# Side-chain swaps in a minibinder against ketohydroxyglutarate aldolase

The binder covered a face of bacterial ketohydroxyglutarate aldolase formed by β-strands and adjoining loops, where hydrophobic side chains lay among polar and charged ones. All structures and outcomes described here were computational predictions, with no experimental check.

Target sequence: MTKVRLTLNISDSHMNKIATVATAAKQIGMKVEHKLDDLGVLTGVIDRDKLNLLRQVEGVSNVEEERNINIPPPDSDIQ

Starting binder sequence: SRPERLLERVKEMVREYGRRQGDERTGERILELLDQIDAERSYRLLMEIRELVEAAGEEEGMSMESLERIVERAVRIARQ

Predicted complex (target, then binder):
Amino acid sequence: MTKVRLTLNISDSHMNKIATVATAAKQIGMKVEHKLDDLGVLTGVIDRDKLNLLRQVEGVSNVEEERNINIPPPDSDIQ
Amino acid sequence: SRPERLLERVKEMVREYGRRQGDERTGERILELLDQIDAERSYRLLMEIRELVEAAGEEEGMSMESLERIVERAVRIARQ
Repeated sequence: MTKVRLTLNISDSHMNKIATVATAAKQIGMKVEHKLDDLGVLTGVIDRDKLNLLRQVEGVSNVEEERNINIPPPDSDIQ
Repeated sequence: SRPERLLERVKEMVREYGRRQGDERTGERILELLDQIDAERSYRLLMEIRELVEAAGEEEGMSMESLERIVERAVRIARQ
């Protein structure tokens, strides 16, 4: 099970409804780490399998996966 | 002033993050975008950008391209 870190951008039409969008994202399985109300941005982590479900949430304009994270980091003791 | 010091602090943090990420060119574009934000008018927005950059620096997970897109959005918001 691979977790990914992501940035979720909220559409202009839902800028005053970020709490509703955040609730929907959490119900899908996103752990919301930062809620940036004025920017209209949520950051956090989700299972990779569920990332595209976030794109379907009303009020989400874009979801960007960050390039460098598995959580926890890969165990360097294995090879 | 306090708003201007915040802006300069955010620019400093972005420059350092760009250097650590090996993408100083994108960092410079972000600094130019930040200069388009009126710090006194958009103080809370700058506080949120600082929180974002601080988290990015601690986690090293956000790409410079993602940060640039968010700051571009911030400029649009600041101009509304």

The 80-residue binder met the target through helices 3 and 4. Helix 3 ran along target residues H34 to L39, while helix 4 reached target I10, D12, L39, V41 and E64. Each design made one swap in the working design, the best obtained up to that point, and a swap was carried forward only if it improved the prediction.

## 1. E48V

Binder E48, in helix 3, lay against target L36, D37, D38 and L39 and hydrogen-bonded to the backbone of the last three. In the prediction, swapping it for valine appeared to compromise binding severely.

Valine still touched target L36, D38 and L39 but made no hydrogen bonds, and binder I49 and I70 lost contact with target L39. Losing the backbone bonds probably outweighed any relief from removing a negative charge beside target D38.

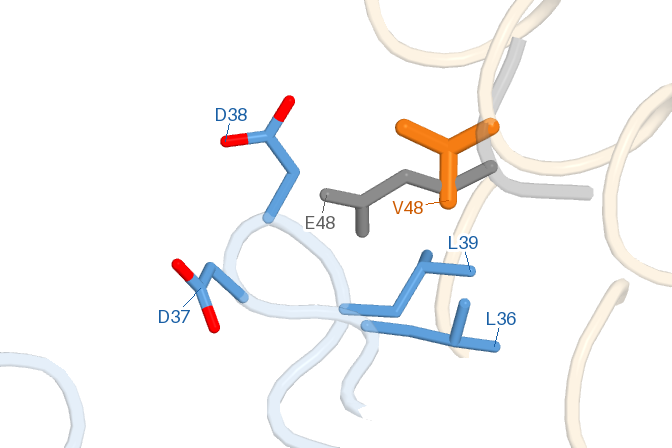
E48V is shown with the old side chain in gray, the new one in orange, and target L36, D37, D38 and L39 in blue. Here and below, any dashes link polar atoms that lie close in one sampled model; the text counts only contacts that most of the models share.

## 2. A55G

Binder A55, in helix 3, only grazed target H34. With glycine there, the predicted interface was likely as good as that of the working design.

Glycine made no lasting contact with the target, so the missing methyl group had apparently contributed little. Alanine was retained.

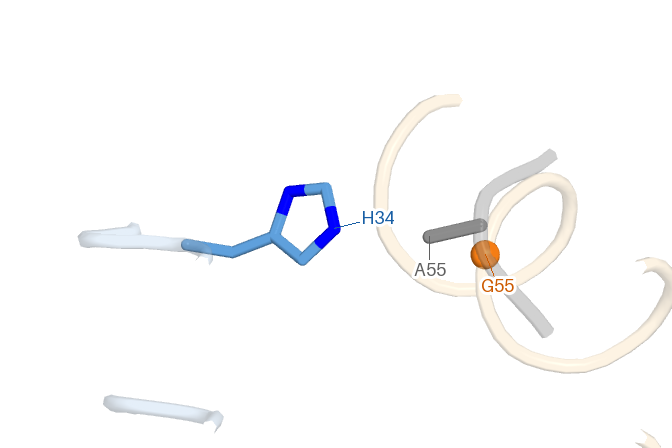
A55G is shown beside target H34.

## 3. G61H

Binder G61, in the loop between helices 3 and 4, brushed target E66, R67 and N68. The histidine variant and the working design were predicted to bind about equally well.

Histidine rested against target R5, but this contact seemed to bring no net benefit, and the swap was not kept.

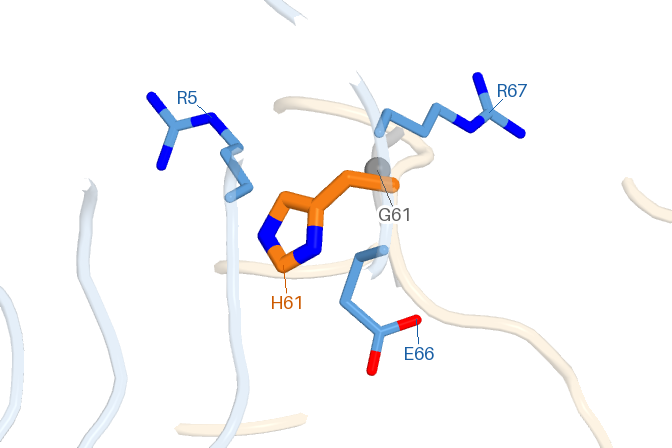
G61H is shown with target R5, E66 and R67.

## 4. E48R

This swap reversed the charge of binder E48, which bonded to the backbone of target D37 to L39 close to the acidic side chain of D38. In the variant, the modelled interaction with the target was greatly weakened.

Arginine formed a salt bridge with target D38 and touched L39, but the backbone bonds disappeared. Complementary charge was apparently a poor substitute for a side chain able to accept hydrogen bonds from this loop.

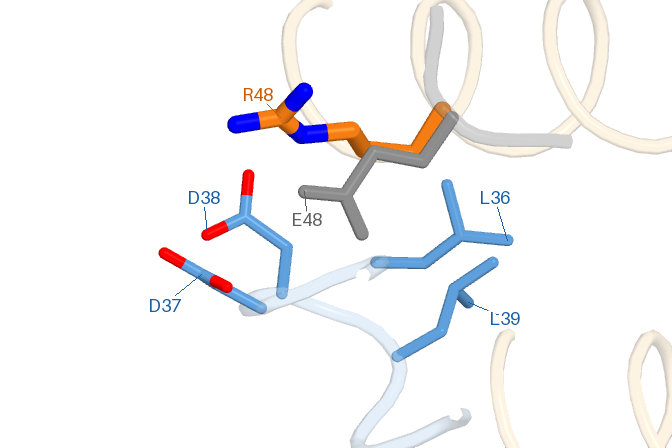
E48R is shown with target L36 through L39.

## 5. I77H

Binder I77, near the end of helix 4, leaned on target L39. Histidine at this position appeared to compromise predicted binding.

It hydrogen-bonded to target D12 and no longer touched target L39, although binder L52 gained a contact there. The polar bond probably did not repay the loss of aliphatic packing against the leucine.

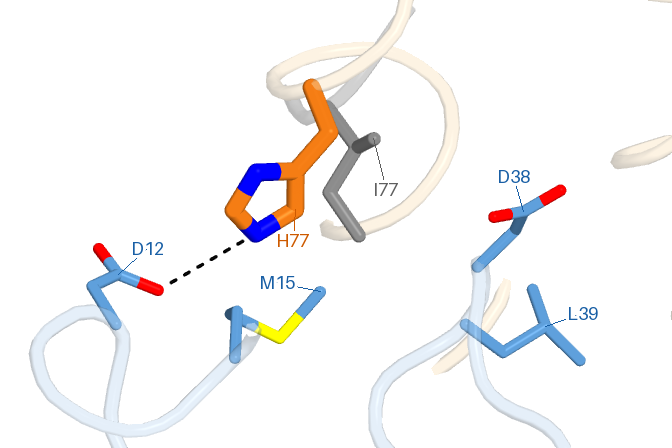
I77H is shown with target D12, M15, D38 and L39.

## 6. E48S

Serine, a short polar residue, replaced binder E48, which spanned target L36 to L39 and bonded to the loop backbone. The computed interface was likely worse than that of the working design.

Serine kept only the contact with target L39. Its hydroxyl can form hydrogen bonds, but presumably sat too close to the helix to reach the target backbone.

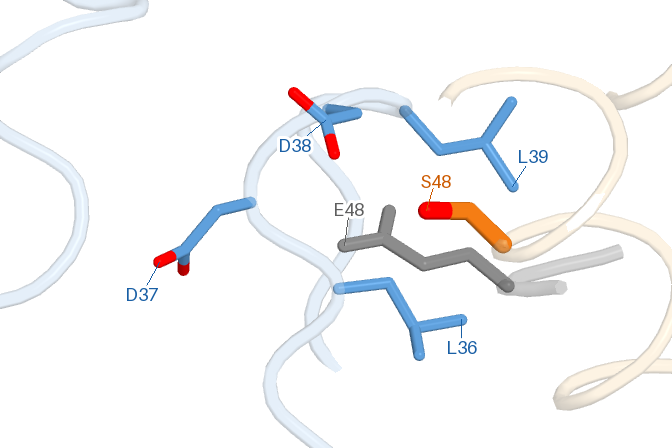
E48S is shown with target L36 through L39.

## 7. I49L

Binder I49, in helix 3, touched target L39 and was swapped for its isomer, leucine. The variant was predicted to bind more tightly than the working design.

Leucine kept the same partner, and new hydrogen bonds appeared farther away: backbone bonds linked binder E60 to target R67 and binder S63 to target E66, and binder S66 also bonded to target E66. The different branching may have let the helices seat better, although the local contact alone did not explain the gain. I49L was carried forward.

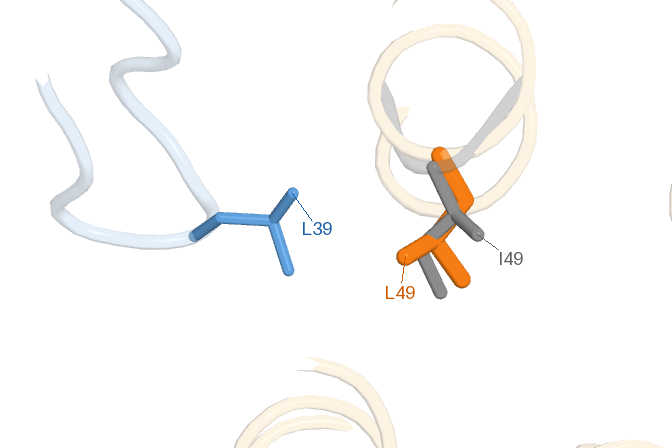
I49L is shown beside target L39.

## 8. S66A

Binder S66, in helix 4, hydrogen-bonded to target E64 and E66, and alanine removed its hydroxyl. In this variant, the predicted interaction with the target was weakened.

Alanine scarcely reached target E64. The backbone bonds involving binder E60 and S63 were also lost, as was the packing of binder E59 against target R5. The hydroxyl probably helped hold this end of the binder to the acidic strand.

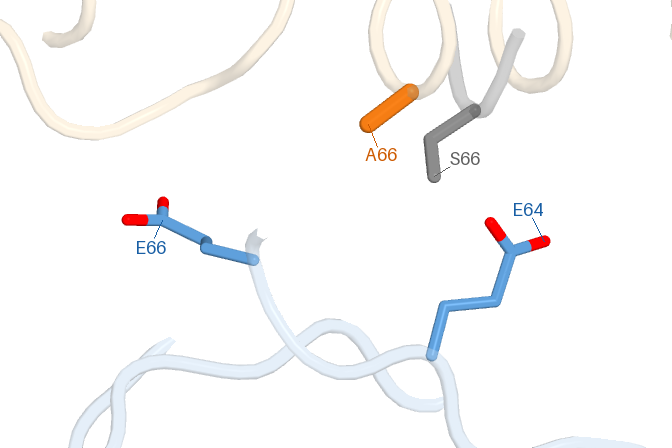
S66A is shown with target E64 and E66.

## 9. M13Q

Binder M13 lay in helix 1 and had no persistent contact with the target. Swapping it for glutamine appeared neutral for predicted binding.

Glutamine likewise stayed clear of the target, as expected for a position away from the interface. Methionine was retained.

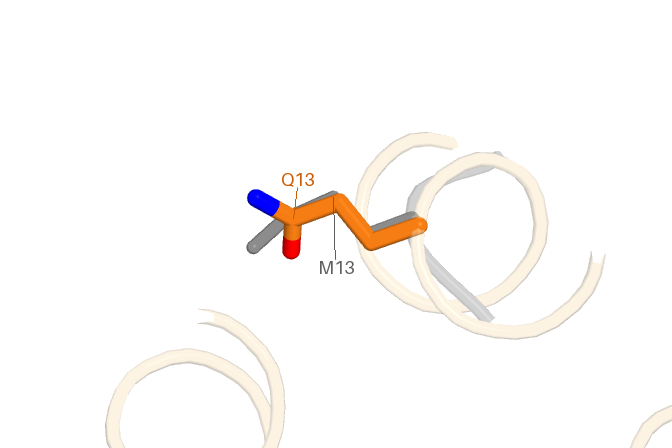
M13Q is shown with no target residue near enough to be drawn.

## 10. E48N

Asparagine, a shorter, uncharged amide, replaced binder E48 where it bonded to the backbone of target D37, D38 and L39. The modelled interface was likely on a par with that of the working design.

Asparagine bonded to the backbone of the same three residues, which valine, arginine and serine had not done. This suggested that the position depended on those hydrogen bonds more than on charge. With no improvement, glutamate stayed.

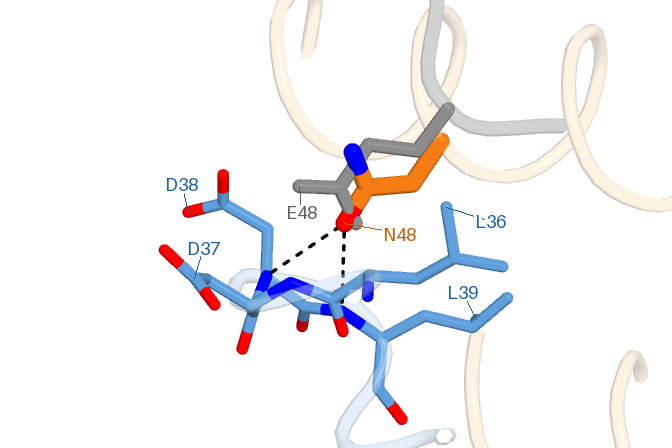
E48N is shown with target L36 through L39.

## 11. E59Q

Binder E59, in helix 3, formed a salt bridge with target R5 while lying near the like-charged target E33. The glutamine variant was computed to bind about as well as the working design.

Glutamine still lay against target R5 and hydrogen-bonded to it. Binder G61 gained a backbone bond to target R67, while binder E60, S63 and S66 lost their bonds to target R67 or E66. Reduced attraction and reduced repulsion may have balanced out, and the swap was not kept.

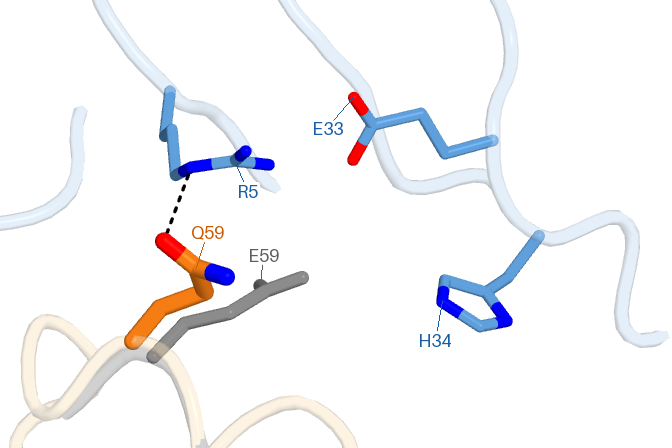
E59Q is shown with target R5, E33 and H34.

## 12. R73W

Binder R73, in helix 4, bonded to the backbone of target I10 and G40 and formed a salt bridge with target D12. In the tryptophan variant, the predicted interaction was greatly weakened.

Tryptophan bonded only to the backbone of target L39, and binder R76 took up a salt bridge with target D12. The rigid indole probably could not link two stretches of target backbone as the flexible arginine, with its several donors, had done.

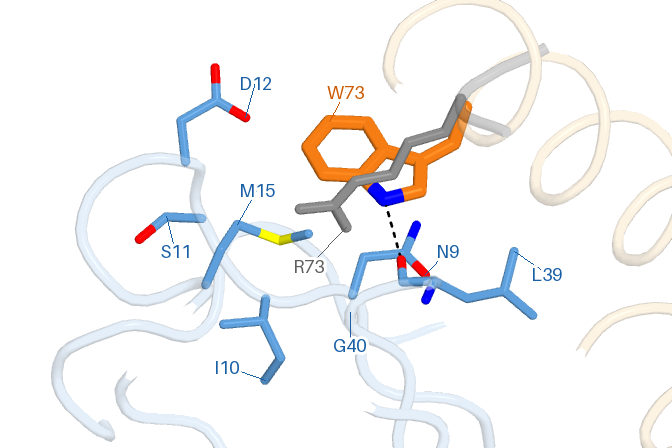
R73W is shown with target residues including I10, D12, L39 and G40.

## 13. I77Y

Tyrosine replaced binder I77, which rested on target L39. According to the prediction, the swap appeared to compromise binding severely.

Tyrosine touched target M15 and hydrogen-bonded to target D12, leaving L39. Binder R73 lost its salt bridge, and binder S63 and S66 lost their bonds to target E66. As with histidine, a polar ring seemed ill suited to this aliphatic contact, and the larger ring may also have shifted the binder.

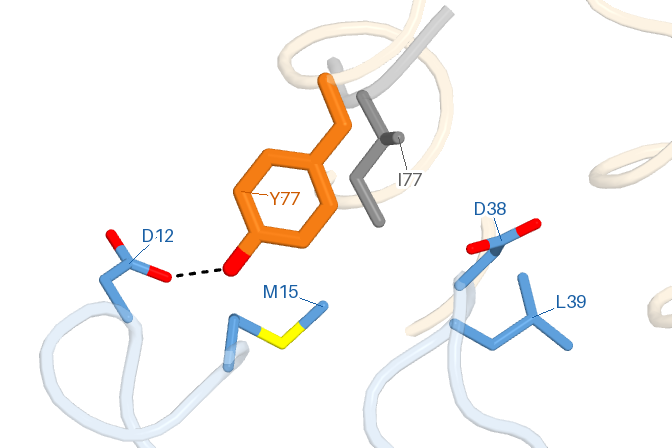
I77Y is shown with target D12, M15, D38 and L39.

## 14. I70T

Binder I70, in helix 4, contacted target L39 and V41 and was swapped for the smaller, more polar threonine. The variant was predicted to bind more tightly than the working design.

Threonine touched target L39 but not V41. Binder M62 came to rest on target T7, and binder R73 lost its salt bridge with target D12. A smaller side chain may have let the binder settle differently on the strands, but the contacts gave no clear explanation. I70T joined I49L in the working design.

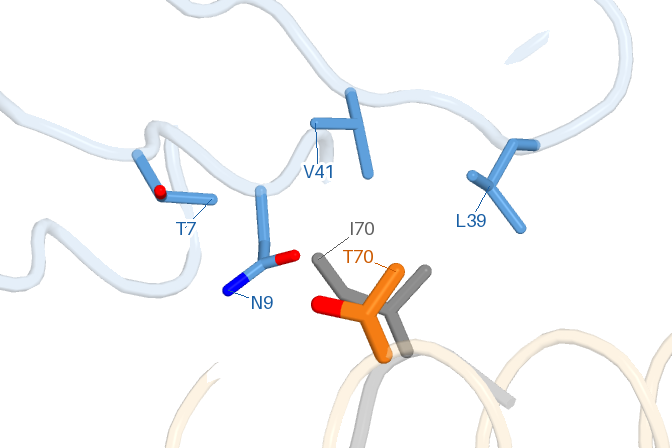
I70T is shown with target T7, N9, L39 and V41.

## 15. E51R

Binder E51, in helix 3, hydrogen-bonded to target H34 and lay against both H34 and L36. In the arginine variant, the modelled interaction with the target was preserved.

Arginine only skimmed target H34, K35 and L36, while binder R73 gained a contact with target N9. The glutamate's contacts therefore seemed dispensable, but the swap offered no gain and was not kept.

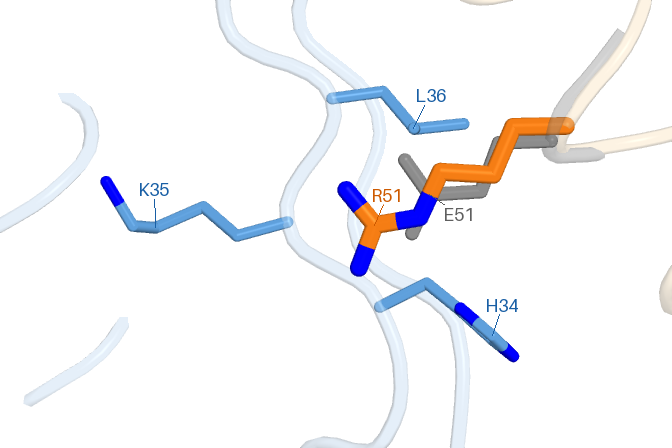
E51R is shown with target H34, K35 and L36.

## 16. E48Y

Tyrosine replaced binder E48, which lay against target L36 to D38 and bonded to the backbone of D37 to L39. The predicted interaction with the target was greatly weakened.

The variant could not be placed reliably on the target, so its contacts were unknown. Plausibly, the bulky ring could neither fit against the loop nor reproduce the backbone bonds.

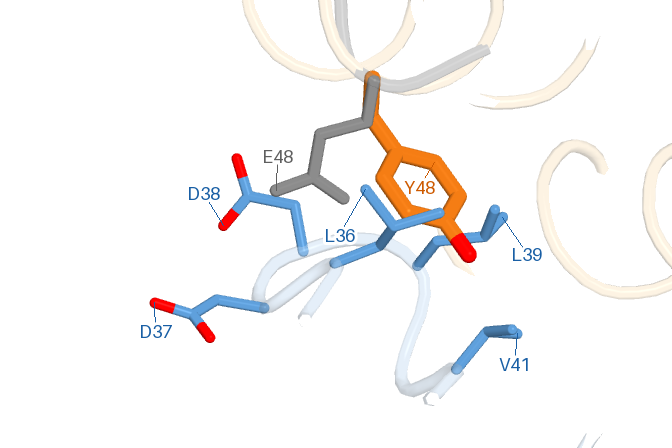
E48Y is shown superimposed on the working design's pose, with target L36 through L39 and V41.

## 17. R69E

Binder R69, in helix 4, formed a salt bridge with target E64. Reversing its charge appeared to compromise predicted binding severely.

The new glutamate sat close to target E64, so the likely cause was the replacement of an attractive pair by a repulsive one. Arginine was retained.

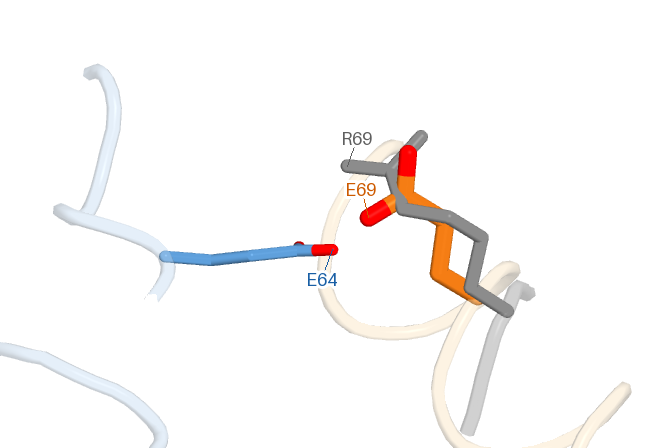
R69E is shown beside target E64.

## The final design

The best design overall was design 14, carrying I49L and I70T. It was predicted to be far better than the starting binder, and its interface was modelled with confidence.

Final binder sequence: SRPERLLERVKEMVREYGRRQGDERTGERILELLDQIDAERSYRLLMELRELVEAAGEEEGMSMESLERTVERAVRIARQ

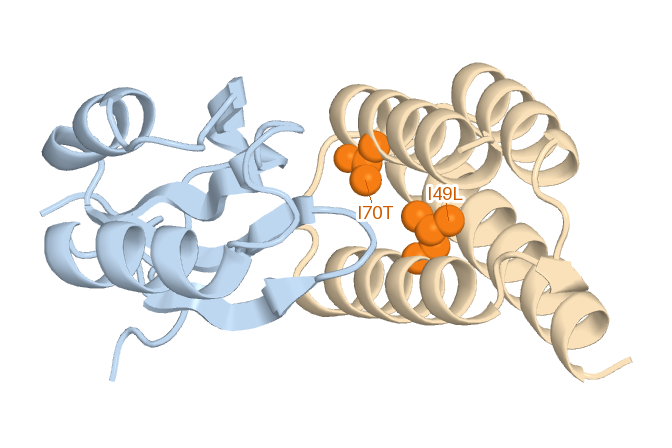
The final complex is shown with the target in pale blue, the binder in pale orange, and the side chains changed by I49L and I70T as orange spheres.

## What the predictions favored at this surface

The predictions favored a binder that hydrogen-bonded to the target's backbone. Binder position 48 needed an acceptor that reached the loop at target D37 to L39: glutamate and asparagine served, serine was worse, and valine, arginine and tyrosine were far worse. At binder position 73, arginine was strongly preferred to tryptophan, probably for its backbone bonds, since its salt bridge was absent from the best design.

Around target L39, the favored binder side chains were non-aromatic and of modest size, with leucine at 49, threonine at 70 and isoleucine at 77. Facing target E64, the preferred binder residues were a hydrogen-bonding serine at 66 and a positively charged arginine at 69. Binder positions 13, 51, 55, 59 and 61 each tolerated the one swap tried.

The changes to avoid, as predicted, were losing the backbone bonds at binder 48 or 73, placing polar rings at 77, removing the hydroxyl at 66, and putting a negative charge at 69.